# Changing a minibinder against MIX23

An isoleucine sat in a hydrophobic patch on one helix of the target, protein MIX23, with an arginine to one side and glutamates farther along the other. A two-helix minibinder of 63 residues was modelled against this surface.

Target sequence: MAAPSGGVNCEEFAEFQELLKVMRTIDDRIVHELNTTVPTASFAGKIDASQTCKQLYESLMAAHASRDRVIKNCIAQTSAVVKNLREEREKNLDDLTLLKQLRKEQTKLKWMQSELNVEEVVNDRSWKVFNERCRIHFKPPKNE

Starting binder sequence: QSNFSYSIYERLLKEAIEGRIKYLEKKVKKGREDGDLSDEEIKELEKIIKILRRIMKRRFKNQ

The predicted pose of the binder on its target:
């Protein structure tokens, strides 16, 4: 058995949920920094605003990529568990414990998949604020 | 450049988890002292604290 990677145990759904909740607060902090630190006009030092926007851009990119990786890794691991439970259930059709385990894992998988839809909303909001505050100070690289 | 941003991101994540743990620990302490939280609510908060400490240990072993 391999050690859990990425610092999260996908078999423990509560651990996945709590990590994702905390990771999403990073966007809130970045949005706060955008609104309080980046001037709407370039009166207080253009170099600082451009560098701040670059750092916040890269932090948003990192935050979104890290959450995406956690969610997709846990979806893949839980999908494999579902597959194994289906195969075991086919060998033991009368085993109610296997059926309950399968239903539990299928429910977990559906919830994890729905978190990708939530990610789209969170990411969209964060990028809207970033673009509104930083478009006059920083131009993102063309191939993100 | 990406490596630089990832270093900043990892520090922000560590701080966010630490801050959440400290907040929850204070909430449990105050809830016990004031009686504002039920035993079940305290148990749920303590479970969350335990989960977050496990994540800290696993992900930021360290330093």
């Amino acid at each position: 058995m391999a050690a859990p990677s990425g610092g999260v145990n996908c078999e423990e759904f509560a651990e996945f949920q709590e990590l994702l909740k905390v990771m999403r607060t990073i966007d809130d902090r970045i949005v706060h920094e955008l609104n309080t630190t980046v001037p709407t006009a370039s009166f207080a030092g253009k170099i600082d605003a451009s560098q701040t926007c670059k750092q916040l851009y890269e932090s948003l990119m990192a935050a979104h990529a890290s959450r995406d990786r956690v969610i997709k890794n846990c979806i893949a691991q839980t999908s494999a568990v579902v597959k194994n439970l289906r195969e075991e259930r086919e060998k033991n059709l009368d085993d109610l414990t296997l059926l309950k385990q399968l239903r539990k894992e299928q429910t977990k998988l559906k919830w994890m998949q729905s978190e990708l839809n939530v990610e789209e909303v969170v990411n969209d909001r964060s990028w809207k604020v970033f673009n509104e505050r930083c478009r006059i100070h920083f131009k993102p690289p063309k191939n993100e | 450049q990406s490596n630089f941003s990832y270093s900043i991101y990892e520090r922000l994540l560590k701080e966010a988890i630490e801050g959440r743990i400290k907040y929850l620990e204070k909430k449990v302490k105050k809830g016990r002292e004031d009686g504002d939280l039920s035993d079940e609510e305290i148990k749920e908060l303590e479970k969350i604290i335990k989960i977050l400490r496990r994540i800290m240990k696993r992900r930021f072993k360290n330093q």

All structures and outcomes were computed rather than measured, with the effect of each change inferred from the predicted interface. Each design was made from the baseline, meaning the best binder so far, and compared with it.

Design 1. With arginine in place of both Lys27 and Lys50, asparagine in place of Leu52 and phenylalanine in place of Arg59, the binder was predicted to be superior. Leu52 had only grazed the target, whereas Asn52 hydrogen-bonded to target Glu18. Arg59 had sat near the like charge of target Arg69, whereas Phe59 rested against target Leu19. Positions 27 and 50 made no lasting contact. The hydrogen bond and the relief of repulsion may both have helped, but neither was isolated. All four changes entered the baseline.

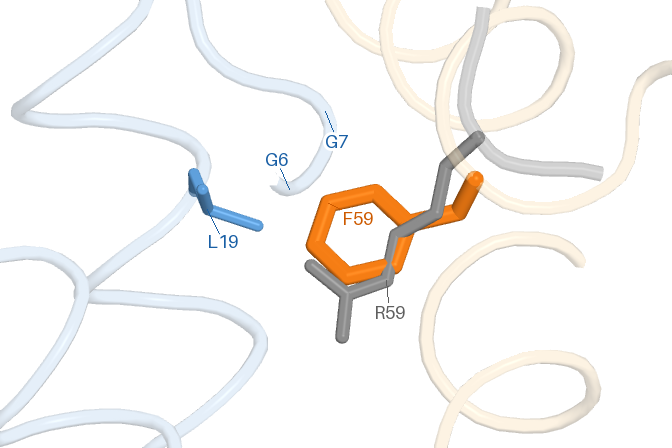
Phenylalanine (orange) in place of Arg59 (gray), with target Gly6, Gly7 and Leu19 in blue. Throughout, dashed lines are the polar contacts of just the one model drawn; the discussion ignores those that don't recur across predictions.

Design 2. Against the target, the variant with arginine in place of the binder's Glu33 was predicted to perform on par with the baseline. Neither side chain engaged the target, which probably explains why reversing the charge mattered so little. Glutamate stayed.

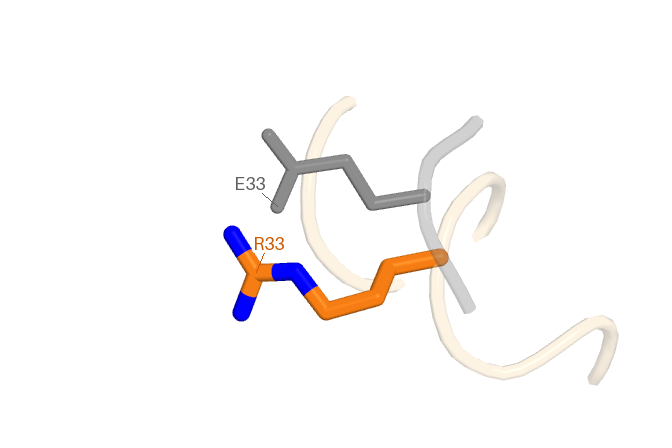
Arginine in place of binder Glu33, with no target residue near enough to draw.

Design 3. Arginine in place of Tyr6, asparagine in place of Tyr9, isoleucine in place of the binder's Glu15 and histidine in place of Arg20 together appeared highly detrimental to predicted binding. Tyr9 had nestled among target Ile26, Ala62, Ala63 and Ser66, while the small, polar Asn9 offered only a hydrogen bond to the backbone of target Ser59. Position 6 left target Ala62, and positions 15 and 20 lost their salt bridges to target Arg29 and Glu18, respectively. Losing packing and charge pairing at once was probably too much for the first helix.

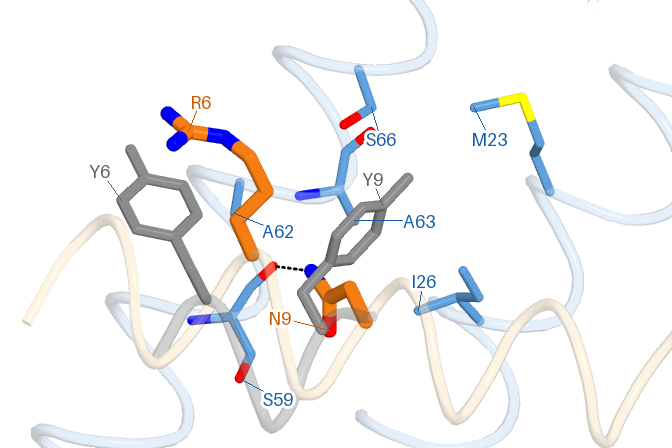
Asparagine in place of Tyr9 and arginine in place of Tyr6, with target Ile26, Ser59, Ala62 and Ser66.

Design 4. Following the introduction of isoleucine in place of Tyr9, arginine in place of the binder's Glu15, glutamate in place of Ile51 and leucine in place of Arg58, predicted binding was sharply reduced. The binder could not be placed reliably. Judging from the baseline, Arg15 would have faced target Arg29, and Glu51 would have faced target Glu15 and Glu18, suggesting repulsion on both helices. Leu58 could not have kept the salt bridge to target Glu15.

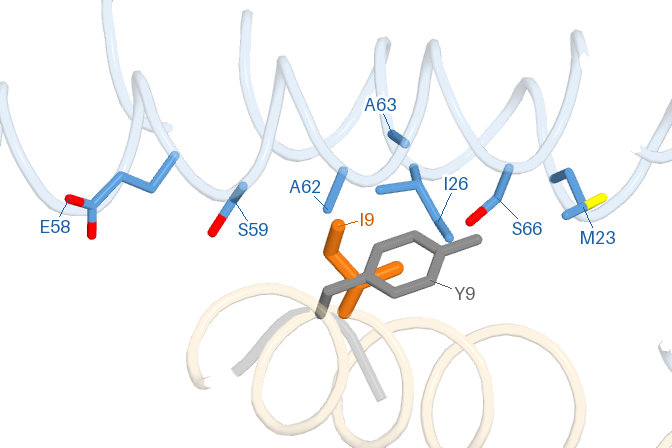
Isoleucine in place of Tyr9, laid onto the baseline pose beside target Ile26, Ala62, Ala63 and Ser66.

Design 5. With asparagine installed in place of Ile8, the model predicted a superior binder. On the first helix, Ile8 had leaned against target Gln55, while Asn8 merely brushed target Ser59. A polar amide may have suited these polar neighbours better, but the contacts did not clearly explain the gain. Asn8 joined the baseline.

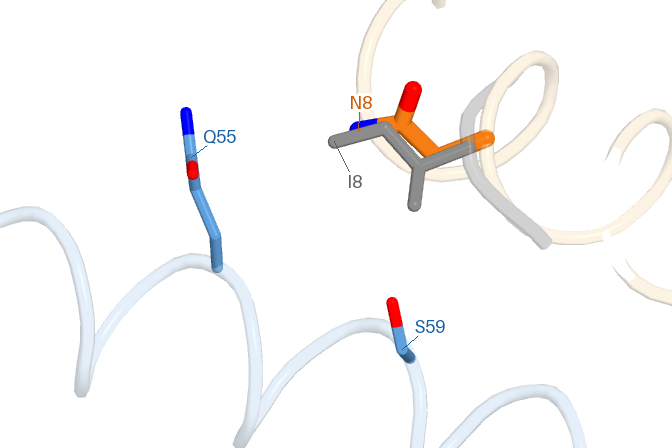
Asparagine in place of Ile8, with target Gln55 and Ser59.

Design 6. The variant with methionine in place of Leu12 performed on par with the baseline in the prediction. Both side chains lay against target Ile26, as might be expected of hydrophobic residues of similar size. A new salt bridge between binder Arg54 and target Glu12 brought no evident advantage, and leucine stayed.

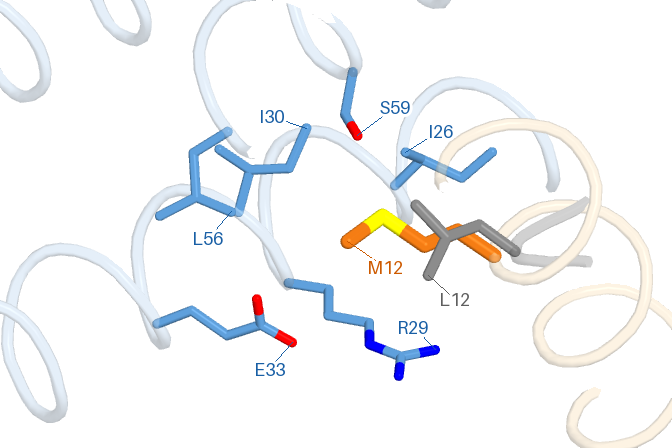
Methionine in place of Leu12, with target Ile26, Arg29 and Ile30.

Design 7. Lysine in place of Leu13, valine in place of Ala16, isoleucine in place of Asn52 and aspartate in place of Gln63 appeared very harmful to modelled binding. The binder shifted on the target. Val16 gained packing against target Val22, Thr25 and Ile26, but Lys13 brought a charge beside that same isoleucine, and Ile52 could not hydrogen-bond to target Glu18. Asp63 held no steady contact. The charge and the missing bond were both plausible causes.

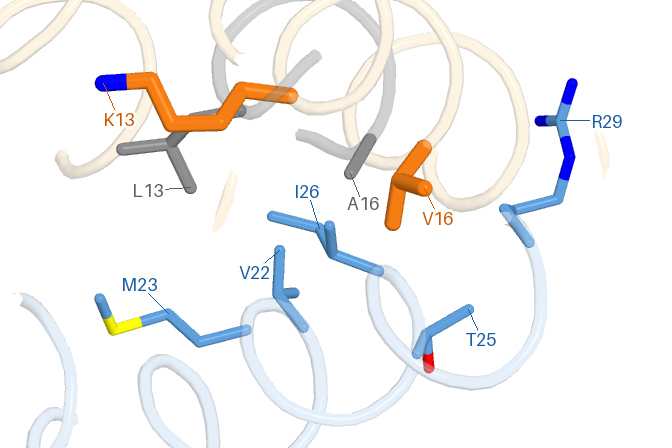
Valine in place of Ala16 and lysine in place of Leu13, with target Val22, Thr25 and Ile26.

Design 8. Following a change to histidine in place of Tyr9, alanine in place of Leu12, methionine in place of Arg20 and glutamine in place of Arg58, computed binding fell steeply. No dependable pose emerged. In the baseline, Tyr9 and Leu12 had covered target Ile26, while Arg20 and Arg58 had paired with target Glu18 and Glu15. Smaller side chains at the patch and neutral ones at the glutamates presumably weakened both regions.

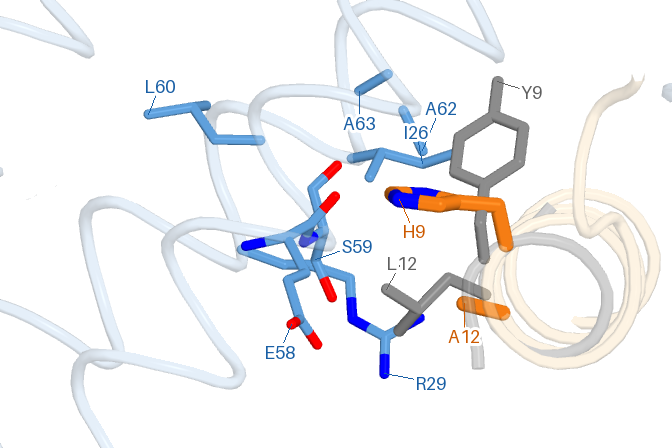
Histidine in place of Tyr9 and alanine in place of Leu12, laid onto the baseline pose near target Ile26, Ala62 and Ala63.

Design 9. With tryptophan in place of Tyr9, aspartate in place of Leu12, methionine in place of the binder's Glu15 and asparagine in place of Ile51, the binder was predicted to be far inferior. Its placement was too uncertain to assign new contacts. Aspartate seemed a poor partner for target Ile26, and methionine could not form the salt bridge to target Arg29. The bulkier Trp9 and polar Asn51 may have added to the loss.

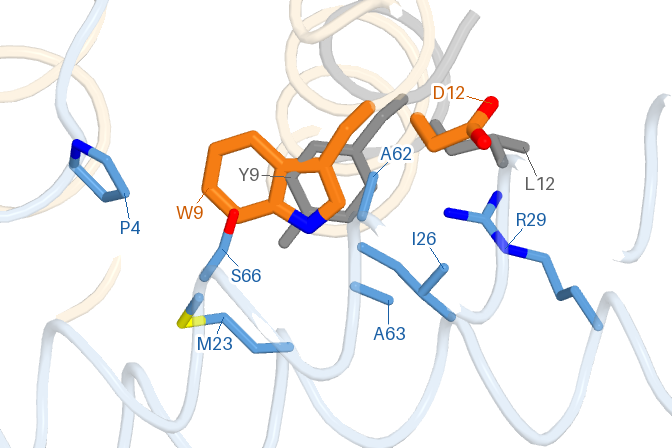
Tryptophan in place of Tyr9 and aspartate in place of Leu12, with target Ile26, Arg29 and Ala62.

Design 10. The variant with threonine in place of Asn8, glutamate in place of Tyr9, serine in place of Ala16 and valine in place of Ile48 was predicted to perform far worse than the baseline. Glu9 touched target Ala62 and hydrogen-bonded to target Ser66, but gave up the ring's contacts with target Ile26 and Ala63. Ser16 hydrogen-bonded to target Thr25, Val48 scarcely reached target Glu18, and position 8 still only skimmed target Ser59. The new hydrogen bonds apparently did not make up for the lost packing.

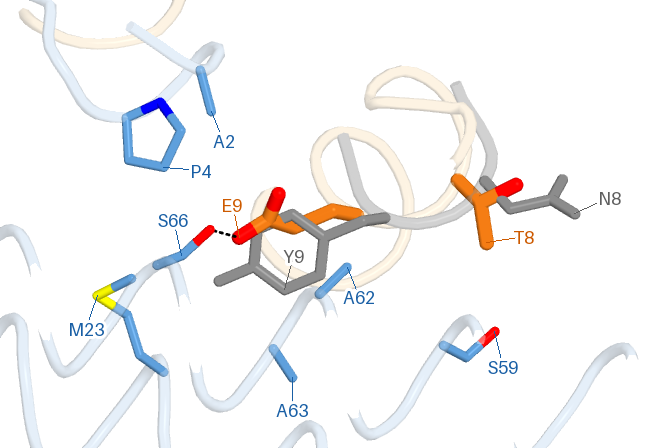
Glutamate in place of Tyr9 and threonine in place of Asn8, with target Ser59, Ala62 and Ser66.

Design 11. Glutamate in place of Tyr6, phenylalanine in place of Tyr9, serine in place of Asn52 and tyrosine in place of Phe59 appeared strongly detrimental to predicted binding. Glu6 lost touch with target Ala3, and Phe9 kept much of the tyrosine's packing. Ser52 still hydrogen-bonded to target Glu18 but no longer packed against it, while Tyr59 moved from target Pro4 and Leu19 to target Gly7 and Val8. These modest differences did not readily explain so large a loss.

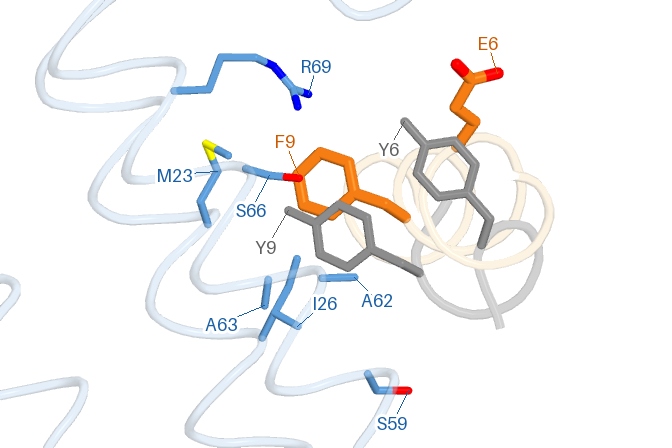
Phenylalanine in place of Tyr9 and glutamate in place of Tyr6, with target Met23, Ile26, Ser66 and Arg69.

Design 12. Following the single change of glutamate in place of Tyr6, predicted binding was essentially unaltered. The contact with target Ala3, in a loop at the start of the chain, disappeared at no apparent cost. This change alone therefore could not account for design 11. The baseline kept tyrosine.

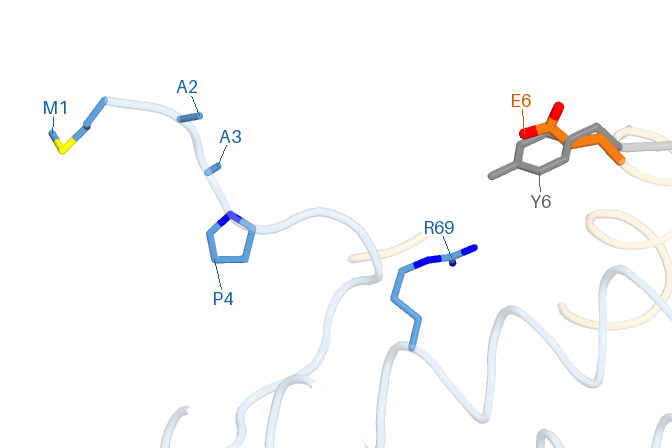
Glutamate in place of Tyr6, with target Ala3, Pro4 and Arg69.

Design 13. With valine installed in place of Phe59, the binder was predicted to be equivalent. Valine kept the contact with target Pro4 but fell short of target Leu19. This suggested that a small hydrophobic residue was enough at this end of the second helix. Phenylalanine was retained.

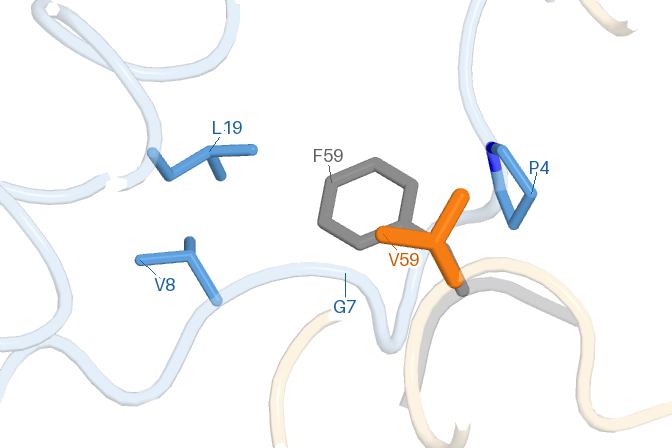
Valine in place of Phe59, with target Pro4, Gly7, Val8 and Leu19.

Design 14. Against the target, the variant with serine in place of Tyr6 was expected to perform about as well as the baseline. Like glutamate, serine let go of target Ala3, again suggesting that this contact contributed little. The change was not carried forward.

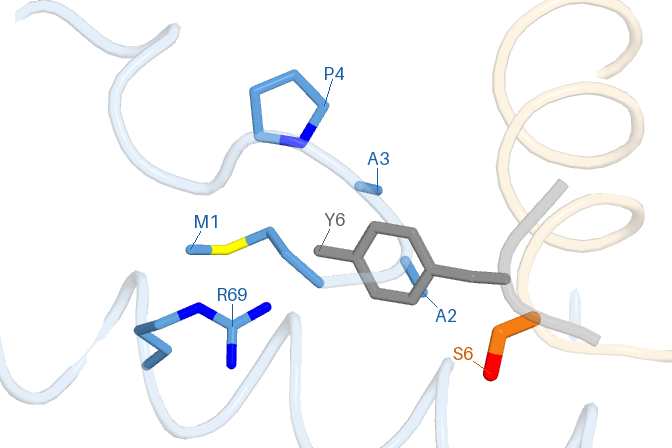
Serine in place of Tyr6, with target Ala3, Pro4 and Arg69.

Design 15. Glutamate in place of Tyr6, phenylalanine in place of Tyr9, leucine in place of Ile48 and arginine in place of Asn52 appeared severely detrimental to computed binding. The model found no trustworthy arrangement for the complex. Ile48 and Asn52 had both pressed against target Glu18, and a differently branched residue and a much longer one may have spoiled that fit. Only Glu6 had been tried alone, so the cause remained open.

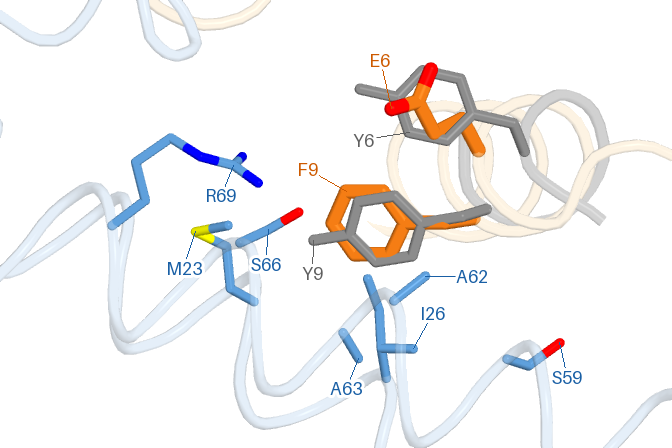
Phenylalanine in place of Tyr9 and glutamate in place of Tyr6, with target Ile26, Ala62, Ala63 and Arg69.

Design 16. Following the introduction of phenylalanine in place of Tyr6, modelled binding was much the same. Even with the ring preserved, the contact with target Ala3 lapsed. Acidic, small polar and aromatic replacements had now all been tolerated, implying that position 6 was peripheral. Tyrosine stayed.

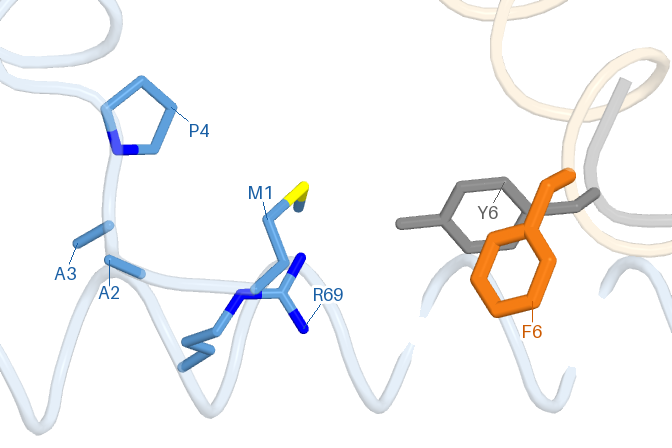
Phenylalanine in place of Tyr6, with target Ala3, Pro4 and Arg69.

Design 17. With lysine in place of Leu12, the binder was predicted to be far inferior. Lysine still lay against target Ile26, but binder Glu15 lost its salt bridge to target Arg29. On the second helix, Ile48 and Ile51 parted from target Glu18 and Ala14, respectively. Since the similarly flexible methionine had been tolerated, the likely problem was a positive charge on a hydrophobic patch near target Arg29.

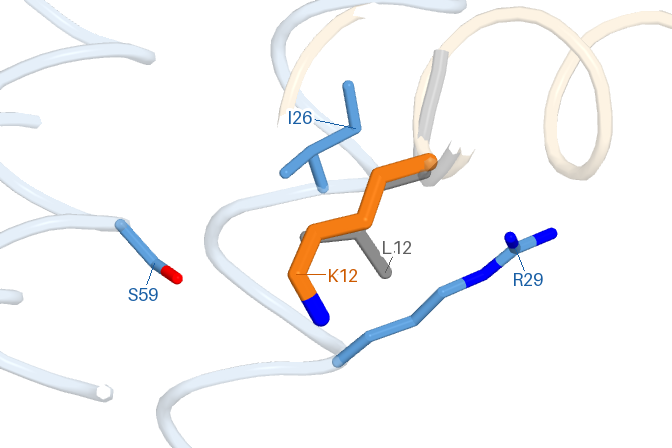
Lysine in place of Leu12, with target Ile26, Arg29 and Ser59.

Design 18. The variant with lysine in place of Asn52 performed far worse than the baseline in the prediction. Asn52 had fitted against target Glu18 and hydrogen-bonded to it. Lysine might have been expected to form a salt bridge there, yet the binder had no reliable pose. Together with the leucine, isoleucine, serine and arginine seen here earlier, this suggested that a polar side chain of suitable size mattered more than an opposite charge.

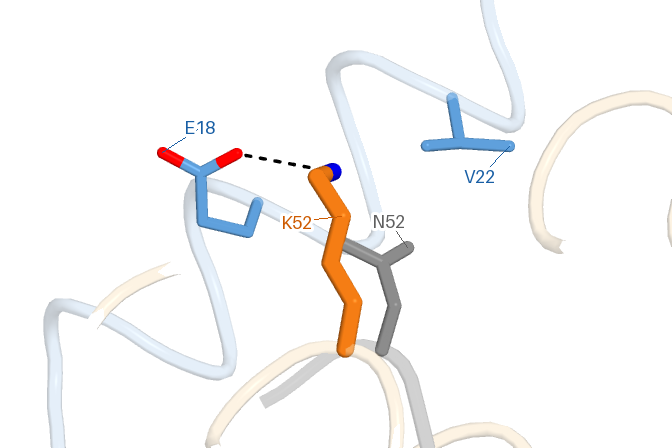
Lysine in place of Asn52, with target Glu18 and Val22.

Design 19. Glutamate in place of Tyr6, phenylalanine in place of Tyr9, methionine in place of Leu12 and proline in place of Lys61 appeared inconsequential for predicted binding. Phe9 reproduced the tyrosine's packing, and Met12 reached beyond target Ile26 to target Arg29 and Ile30. Neither Glu6 nor Pro61, in the binder's terminal loop, held a contact. The hydroxyl of Tyr9 thus seemed dispensable, pointing to the second-helix changes as the likelier trouble in designs 11 and 15. The baseline stood.

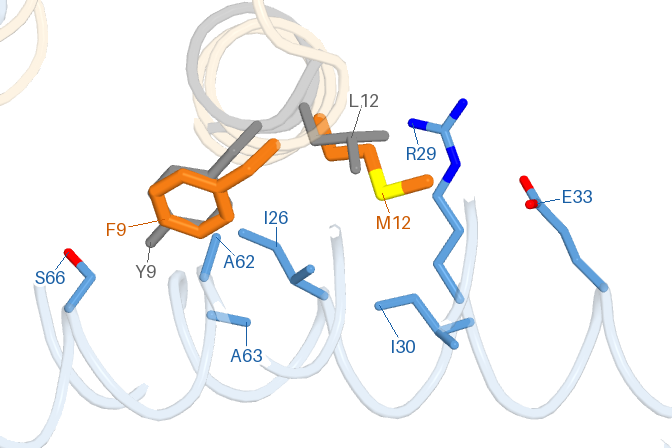
Phenylalanine in place of Tyr9 and methionine in place of Leu12, with target Ile26, Arg29, Ile30 and Ala62.

The best binder overall was design 5, which carried Asn8, Arg27, Arg50, Asn52 and Phe59. It was predicted to bind far better than the starting sequence, and its interface was modelled with confidence.

Final binder sequence: QSNFSYSNYERLLKEAIEGRIKYLEKRVKKGREDGDLSDEEIKELEKIIRINRRIMKRFFKNQ

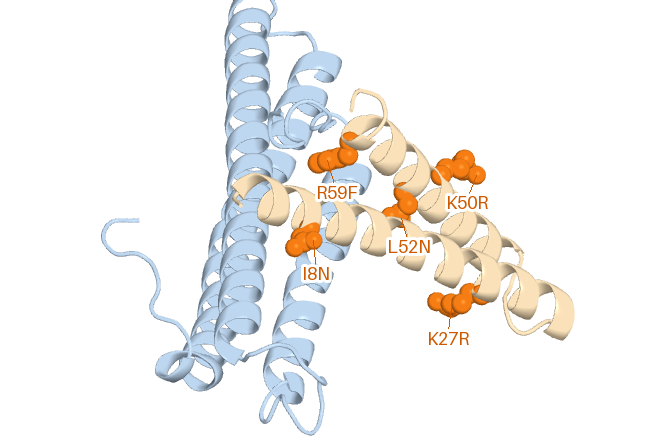
The final complex, with the target in pale blue, the binder in pale orange and side chains that differ from the start as orange spheres.

On the binder's first helix, the predictions favored hydrophobic cover for target Ile26: tyrosine or phenylalanine at position 9, leucine or methionine at 12, and leucine at 13. Beside these, binder Glu15 paired with target Arg29 and binder Arg20 with target Glu18. Asparagine was preferred to isoleucine at position 8, for reasons that remained unclear.

On the second helix, they favored asparagine at 52 against target Glu18, with isoleucines at 48, 51 and 55 packed along the same target helix. Arginines at 54 and 58 met target Glu15, and either phenylalanine or valine served at 59. Binder positions 6 and 33 tolerated the single changes tried.

The clearest things to avoid were lysine at 12 or at 52, each of which alone caused a large predicted loss. Designs that put polar residues at 9, 13 or 51, or removed the salt bridges, also fared badly in the predictions, although those changes were only ever tried alongside others.